The binder covers a mixed surface on PqqD (coenzyme PQQ synthesis protein D) from Desulfofustis: a leucine-rich helical patch, an acidic loop beside it, and a stretch of strand. The binder is an antibody Fv whose heavy chain (HC) takes the leucines and most of the loop, while its light chain (LC) reaches across to the strands.

Target: MKNTAVPVVNPDYLVEQFDNEVVLFSLNGAEVVALNQTAHLVWRLCHEDLTVQEMIDLLSDTYPGQAEEIRADVLAALEKMAEHGIIELSDGS

Starting design: VH: EVKLVESGGDLVKPGGSLKLSCAASGFTISDYRVSWVRQTPDKRLEWVATIINDRGGTYYPDSVKGRFTISRDNAKNTLYLQIDSLKSEDTAIYFCARTDALTRDAYWGQGTSVTVSS VL: DIVMTQSPATLSVTPGDRVSLSCRASQTIVNELHWYQQKSHESPRLLIKFASTLVSGIPSRFSGSGSGSDFTLSINSVEPEDVGVYYCQNDLGRKTTFGGGTKLEIK

Folding the sequences together gives this model.
């Protein structure tokens, strides 16, 4: 996954909350994805037109001393959401 | 200290144009999402423009799309709102605001008054 | 588009009263619900973010609750300086929607 990619949220997902979990439903593929706390935060940042690197930088500035963990967690969350069609990655330019 | 100061509000006729300014200090304007929100005489708040980035990241509600243009001059650390084809319903106090993407902390200016009257 | 509906439109109270202001979203917004206070001749002031997180410097008599589509701002014991208009806001980054406001006034 390129650090210059810009995640874009797929508008064809419905959002629901069940207790303390956020669940996304795909209209096109009958996909259901539960977001953990980290993935929910990353999904929110996907609405901000940020590159992957800008997301990692923003989170690393907020939680200093955890940069490698943050990078790994952001990339894992983005890959999971892209795999399920929740987001699409576009080349930043 | 984060500060936002709006200016350029005026009494204008319908069909005219106006450019509002918002001078930012205490932060670099290109690093943040910044917006214009107006308050009409009935005290309702209405979001009218957002600029997230200079890569084409500008957004507007349908009610003003095509007439309003948000921009910023990063060298002057200043946000702008160009308002074309002014209508009486554009009469409002116009605020600029910064809202942080991660924390949702918010910083507002004091507003500038626009009156559209024949 | 998401519509934010606030009730009541006006709330007249006595200092010391406990009050609750309602905000309903037309669809689930999870916790992307923020509360603002606007006093006369001032700009809006953020009170609560993410439905229930009190902003630093805001008095502890203010609290927020709810999730999904139904939200409440509570003032445990109203003080005279709390007079103003209260707005709920949904902020999705690219788009922002405000409720119509609830005016709080003292009898």
């Amino acid at each position: 996954m390129k650090n210059t990619a810009v995640p874009v949220v797929n508008p064809d997902y419905l959002v629901e909350q069940f207790d303390n979990e956020v669940v996304l439903f795909s209209l096109n593929g009958a996909e259901v994805v539960a977001l953990n706390q980290t993935a929910h935060l990353v999904w929110r940042l996907c609405h901000e037109d940020l590159t992957v690197q800008e997301m990692i930088d923003l989170l690393s500035d907020t939680y200093p001393g955890q940069a490698e963990e943050i990078r790994a967690d952001v990339l894992a969350a983005l890959e999971k959401m892209a795999e399920h069609g929740i987001i699409e990655l576009s080349d930043g330019s | 200290e984060v500060k936002l100061v709006e200016s350029g509000g005026d009494l204008v006729k319908p069909g005219g144009s106006l450019k509002l300014s918002c001078a930012a200090s205490g932060f670099t304007i290109s690093d943040y999402r910044v917006s214009w929100v107006r308050q009409t005489p009935d005290k309702r708040l209405e979001w009218v423009a957002t600029i997230i980035n200079d890569r084409g990241g500008t957004y507007y509600p349908d009610s003003v799309k095509g007439r309003f243009t948000i921009s910023r001059d990063n060298a002057k650390n200043t946000l702008y709102l160009q308002i074309d084809s002014l209508k009486s319903e554009d009469t409002a106090i116009y605020f600029c605001a910064r809202t942080d993407a991660l924390t949702r902390d918010a910083y507002w200016g004091q507003g500038t008054s626009v009156t559209v009257s024949s | 588009d998401i519509v934010m509906t606030q009730s009541p439109a006006t709330l007249s109270v006595t200092p010391g009263d406990r009050v609750s202001l309602s905000c309903r979203a037309s669809q689930t917004i999870v916790n992307e619900l923020h509360w603002y206070q606007q006093k006369s001749h001032e700009s809006p002031r953020l009170l609560i973010k993410f439905a229930s997180t009190l902003v630093s410097g805001i008095p502890s008599r203010f609290s927020g609750s709810g999730s999904g589509s139904d939200f409440t701002l509570s003032i445990n014991s109203v003080e005279p300086e709390d007079v103003g208009v209260y707005y709920c806001q949904n902020d999705l980054g690219r788009k922002t929607t405000f409720g119509g406001g609830t005016k709080l006034e003292i009898k």

Every structure and change in binding here is computed by a model, with nothing measured. Binder residues carry HC or LC and are numbered sequentially along each chain; unprefixed residues are the target's. Each variant is built on the best design so far, the incumbent.

Would dropping HC G57F/L102Y from the panel mean missing a better binder?

Result: No, predicted binding falls sharply. HC L102 normally nestles against L45, L58, L59 and T62, while HC G57 grazes D49. The variant cannot be placed reliably, so crowding by either new ring is only a guess.

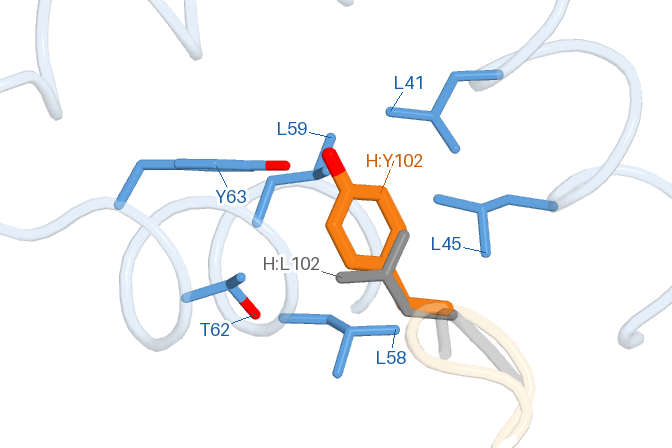
HC L102Y overlaid on the earlier pose near L45, L58, L59 and T62, with the old side chain gray, the new orange and the target's residues blue. Each close-up shows one of several predicted models, with close polar atoms joined by dashes; the description keeps to bonds found in a majority of the models.

Does LC V30T/G93A make a better or a worse binder?

Result: A better one, as modelled, and the new incumbent. LC T30 keeps V15 and V22 and trades Q17 for H40, whose polar ring may suit a hydroxyl. LC A93 settles against H47, and LC T28 gains a hydrogen bond to E16. Either edit could be responsible.

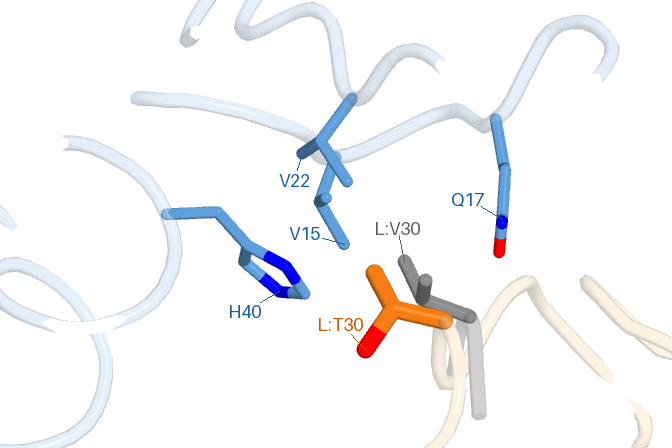
LC V30T with V15, Q17, V22 and H40.

Does LC T28G/T30Q bind less or more avidly than the incumbent?

Result: Far less avidly, by prediction. LC Q30 hydrogen-bonds to H40 but lets go of V22. Glycine at LC 28 gives up both the packing against V15 and E16 and the bond to E16, so the hold on the strands probably loosens.

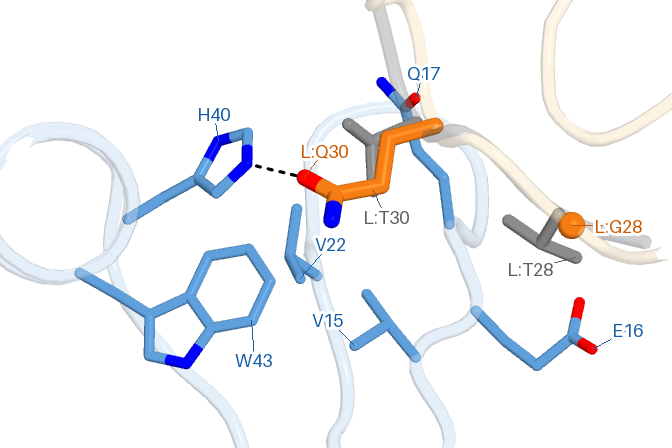
LC T28G/T30Q with V15, E16, V22 and H40.

Would skipping HC Y59N with LC R94Y cost us a better binder?

Result: No, computed binding is far weaker. HC Y59 hydrogen-bonds to D49, and LC R94 forms a salt bridge with it while bonding to the backbone of H47. The replacements keep none of these links, leaving that acid short of two partners.

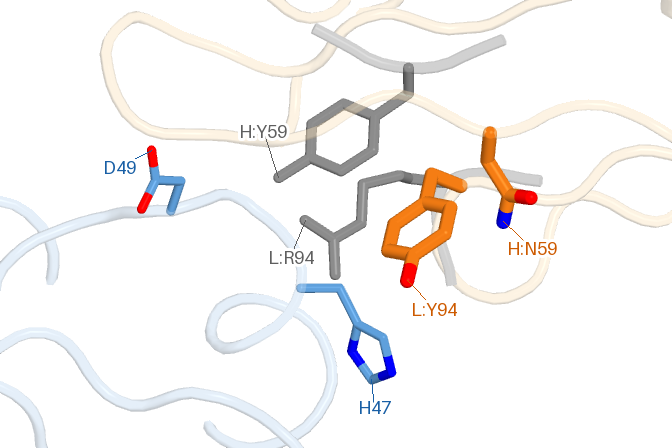
LC R94Y and HC Y59N with H47 and D49.

Is the binder better or worse with LC T28S/A93L?

Result: Much worse, the model predicts. Serine at LC 28 bonds to the backbone of V15 but loses threonine's packing and its bond to E16, suggesting the missing methyl matters. LC L93 finds no partner beyond H47.

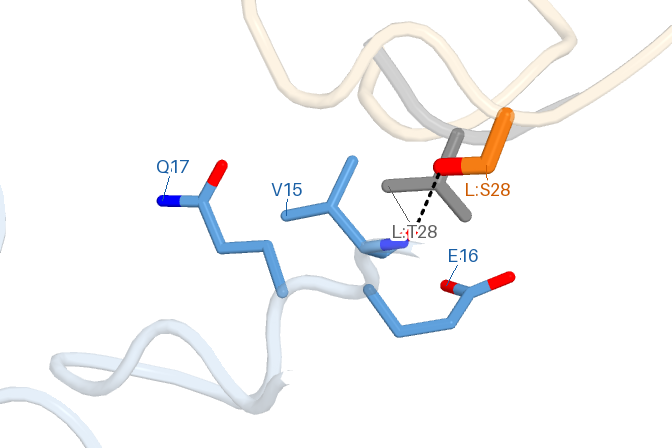
LC T28S with V15, E16 and Q17.

Does HC D54F/L102V hold the target less or more avidly?

Result: More avidly in the prediction, so both edits carry forward. HC D54 has no stable contact, whereas phenylalanine lies against L50, E54 and L58 and removes a negative charge near an acidic surface. HC V102 keeps its backbone bond to R44 and stays on the leucine patch, exchanging L41 for Y63. The two contributions cannot be separated.

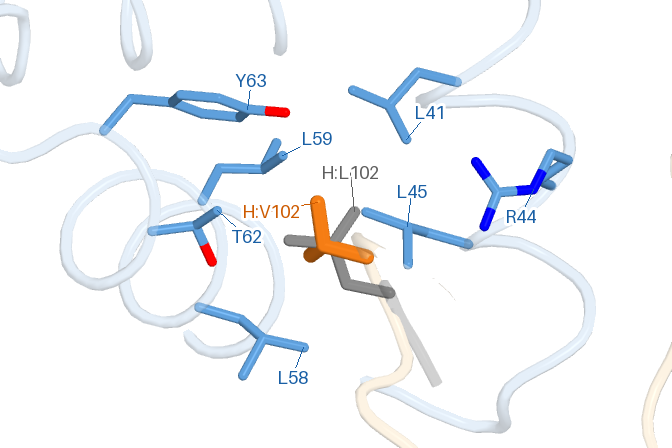
HC L102V with L41, R44, L45, L58 and Y63.

If we set aside HC I52Y/V102L, do we miss a better binder?

Result: No, expected binding declines. HC Y52 adds contact with E48 and HC L102 regains L41, but Y63 is lost. HC F54 also leaves L58, and hydrogen bonds to D49 and H40 disappear, so the added bulk may unsettle other contacts.

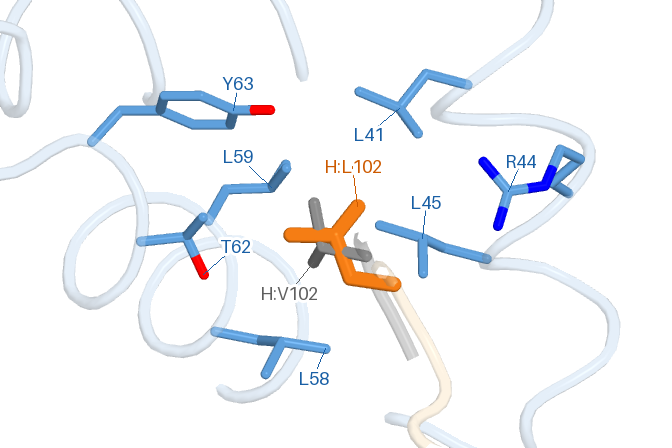
HC V102L with L41, L45, L58 and Y63.

Does pairing HC R55S with LC A93Y give a better or a worse binder?

Result: A worse one, as computed. HC R55 forms salt bridges with D49 and E54, while serine only brushes D49, which plausibly explains the decline. Despite its size, LC Y93 just rests on H47 as alanine does.

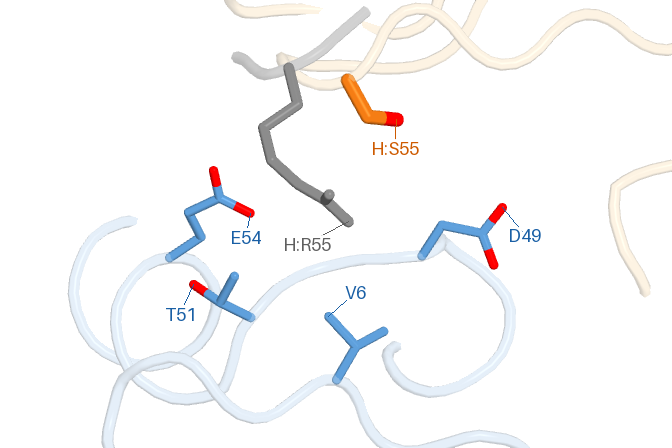
HC R55S with D49 and E54.

Is LC T30Y/A93E less or more avid than the incumbent?

Result: Less avid, the model says. LC Y30 bonds to the backbones of V15, E16 and V23, and LC E93 bonds to H47. However, the threonine's bond to H40 goes, as does the salt bridge from HC R104 to E48. New local contacts may not repay those losses.

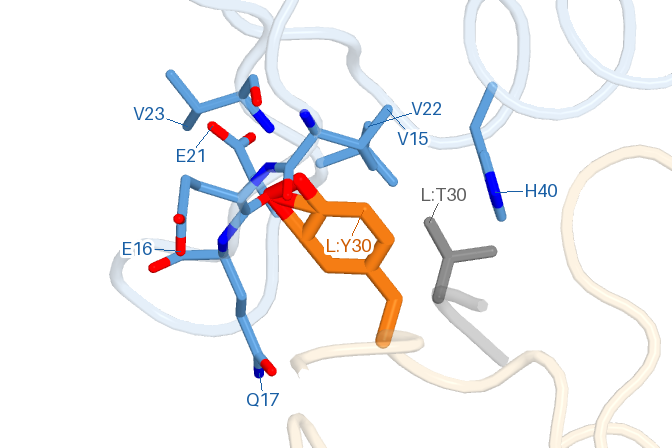
LC T30Y with V15, E16, V23 and H40.

Would leaving out HC R33D with LC E32L mean overlooking a better binder?

Result: No, predicted binding drops steeply, and no dependable pose emerges. In the incumbent, HC R33 pairs with E48 and LC E32 with R44. Reversing one charge and erasing the other removes both pairings and probably sets acid against acid.

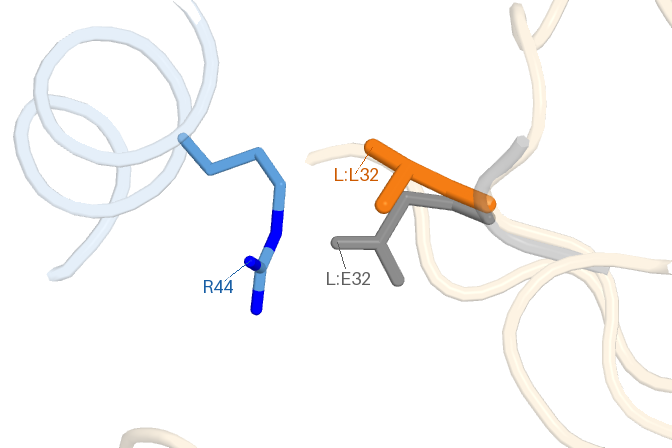
LC E32L overlaid on the earlier pose beside R44.

Does HC A101V with LC E32D leave the binder better or worse?

Result: Better by prediction, and it becomes the incumbent. HC V101 keeps the backbone bond to R44 and adds packing against L45 and E48, perhaps filling spare room. The shorter LC D32 still touches R44 but loses the salt bridge, which appears dispensable in this combination.

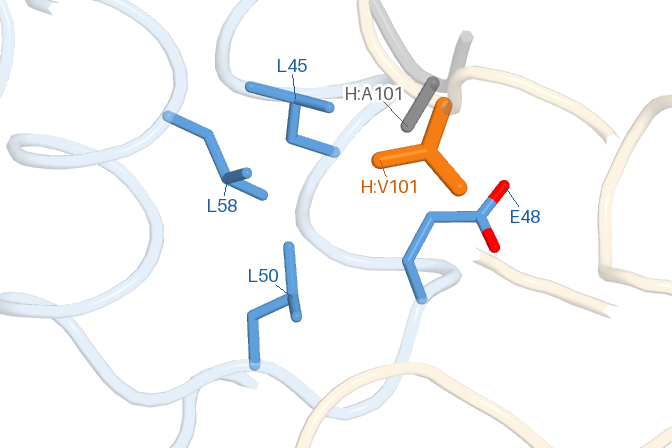
HC A101V with L45, E48, L50 and L58.

Does LC D32S/A93L bind less or more avidly?

Result: Less avidly, as modelled. LC S32 loses touch with R44, LC L93 again reaches only H47, and LC T30 slips off W43. Both variants with leucine at LC 93 fare poorly, though neither tests it alone.

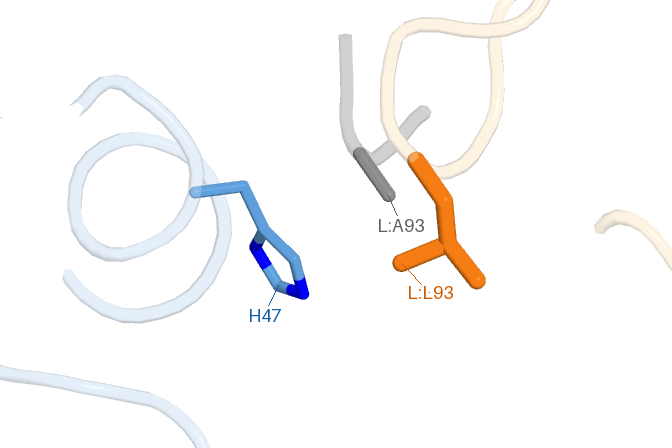
LC A93L beside H47.

Would dropping HC I52S/F54K mean missing a better binder?

Result: Yes, it is predicted to bind better and takes over as incumbent. HC S52 adds a hydrogen bond to D49, which isoleucine can only lean on, while HC N53 and HC R55 gain packing nearby. HC K54 gives up the ring's contacts and merely skims E54, though its charge may suit the acidic surroundings.

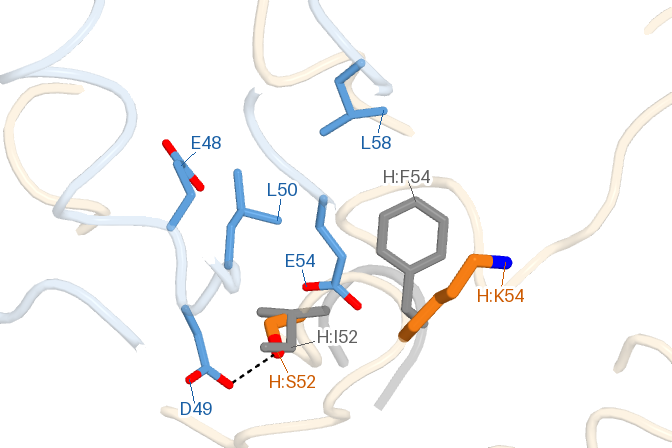
HC I52S/F54K with D49, L50, E54 and L58.

Is HC R55W with LC R94M a better or a worse binder?

Result: A far worse one in the model. Tryptophan loses HC R55's salt bridge to D49 and its packing on V6 and L50. LC M94 touches E48 and D49 but drops the bond to H47's backbone. Greasy side chains seem poor substitutes for arginines along this loop.

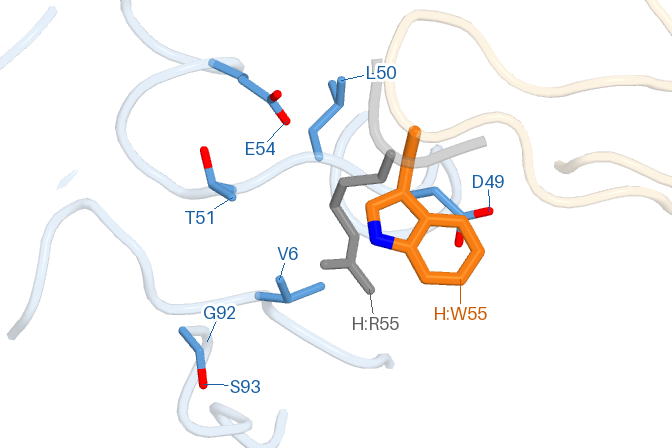
HC R55W with V6, D49 and L50.

Does HC K54V/R104K engage the target less or more avidly?

Result: Less avidly, by computation. HC 54 stays marginal either way. At HC 104, lysine loses arginine's salt bridge to E48 and its packing against R44, yet remains near R44's positive charge, so it likely keeps the repulsion without the compensation.

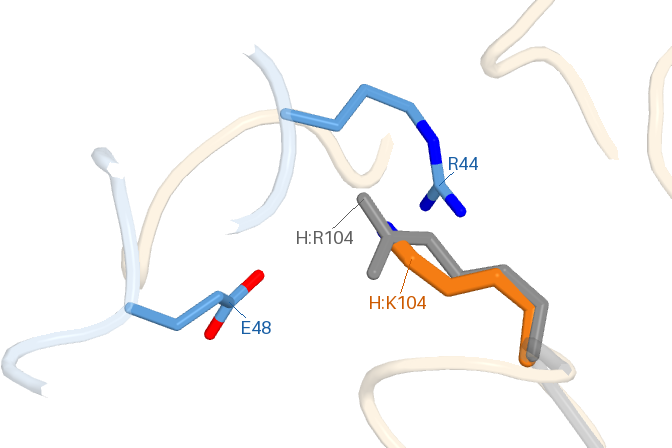
HC R104K with R44 and E48.

Would passing over HC S52R/G56L lose us a better binder?

Result: No, modelled binding is far weaker. HC R52 forfeits serine's bond to D49 and hardly reaches E48. HC L56 meets D49, but HC N53 and HC R55 lose packing. Positive charge alone seems insufficient without the right fit.

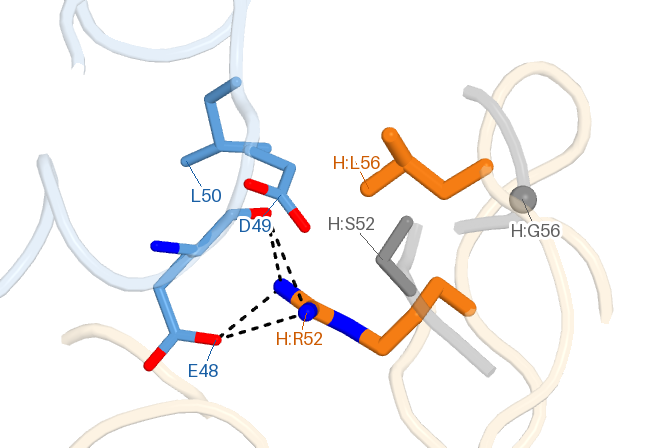
HC S52R/G56L with E48, D49 and L50.

The best design overall carries HC I52S/D54K/A101V/L102V and LC V30T/E32D/G93A, and is predicted to bind far better than the start.

Final design: VH: EVKLVESGGDLVKPGGSLKLSCAASGFTISDYRVSWVRQTPDKRLEWVATISNKRGGTYYPDSVKGRFTISRDNAKNTLYLQIDSLKSEDTAIYFCARTDVVTRDAYWGQGTSVTVSS VL: DIVMTQSPATLSVTPGDRVSLSCRASQTITNDLHWYQQKSHESPRLLIKFASTLVSGIPSRFSGSGSGSDFTLSINSVEPEDVGVYYCQNDLARKTTFGGGTKLEIK

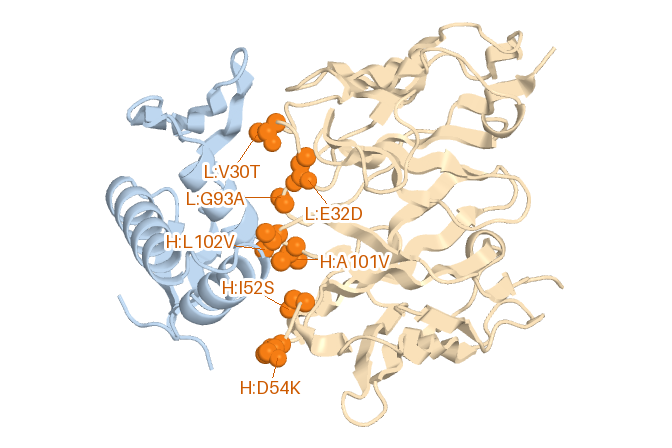
The final complex, with the target pale blue, the binder pale orange and side chains that differ from the start as orange spheres.

So what does PqqD want? Edits come in pairs here, so preferences at single positions are inferences. Along the acidic loop, the predictions favor arginines at HC 33 and HC 104 for E48, arginine at HC 55 and a small hydrogen-bonding serine at HC 52 for D49, and arginine at LC 94 for the neighboring H47 backbone. On the leucine patch, they favor compact valines at HC 101 and HC 102, whose backbones bond to R44. Toward the strands and H40, they favor threonines at LC 28 and LC 30, which both pack and hydrogen-bond, along with alanine at LC 93 against H47 and an acid at LC 32.

The predictions argue against replacing those arginines, even with lysine, trimming LC T28, or adding bulk at HC 52, HC 102, LC 30 or LC 93. On this surface, a larger side chain can add contacts while the design's predicted binding still declines.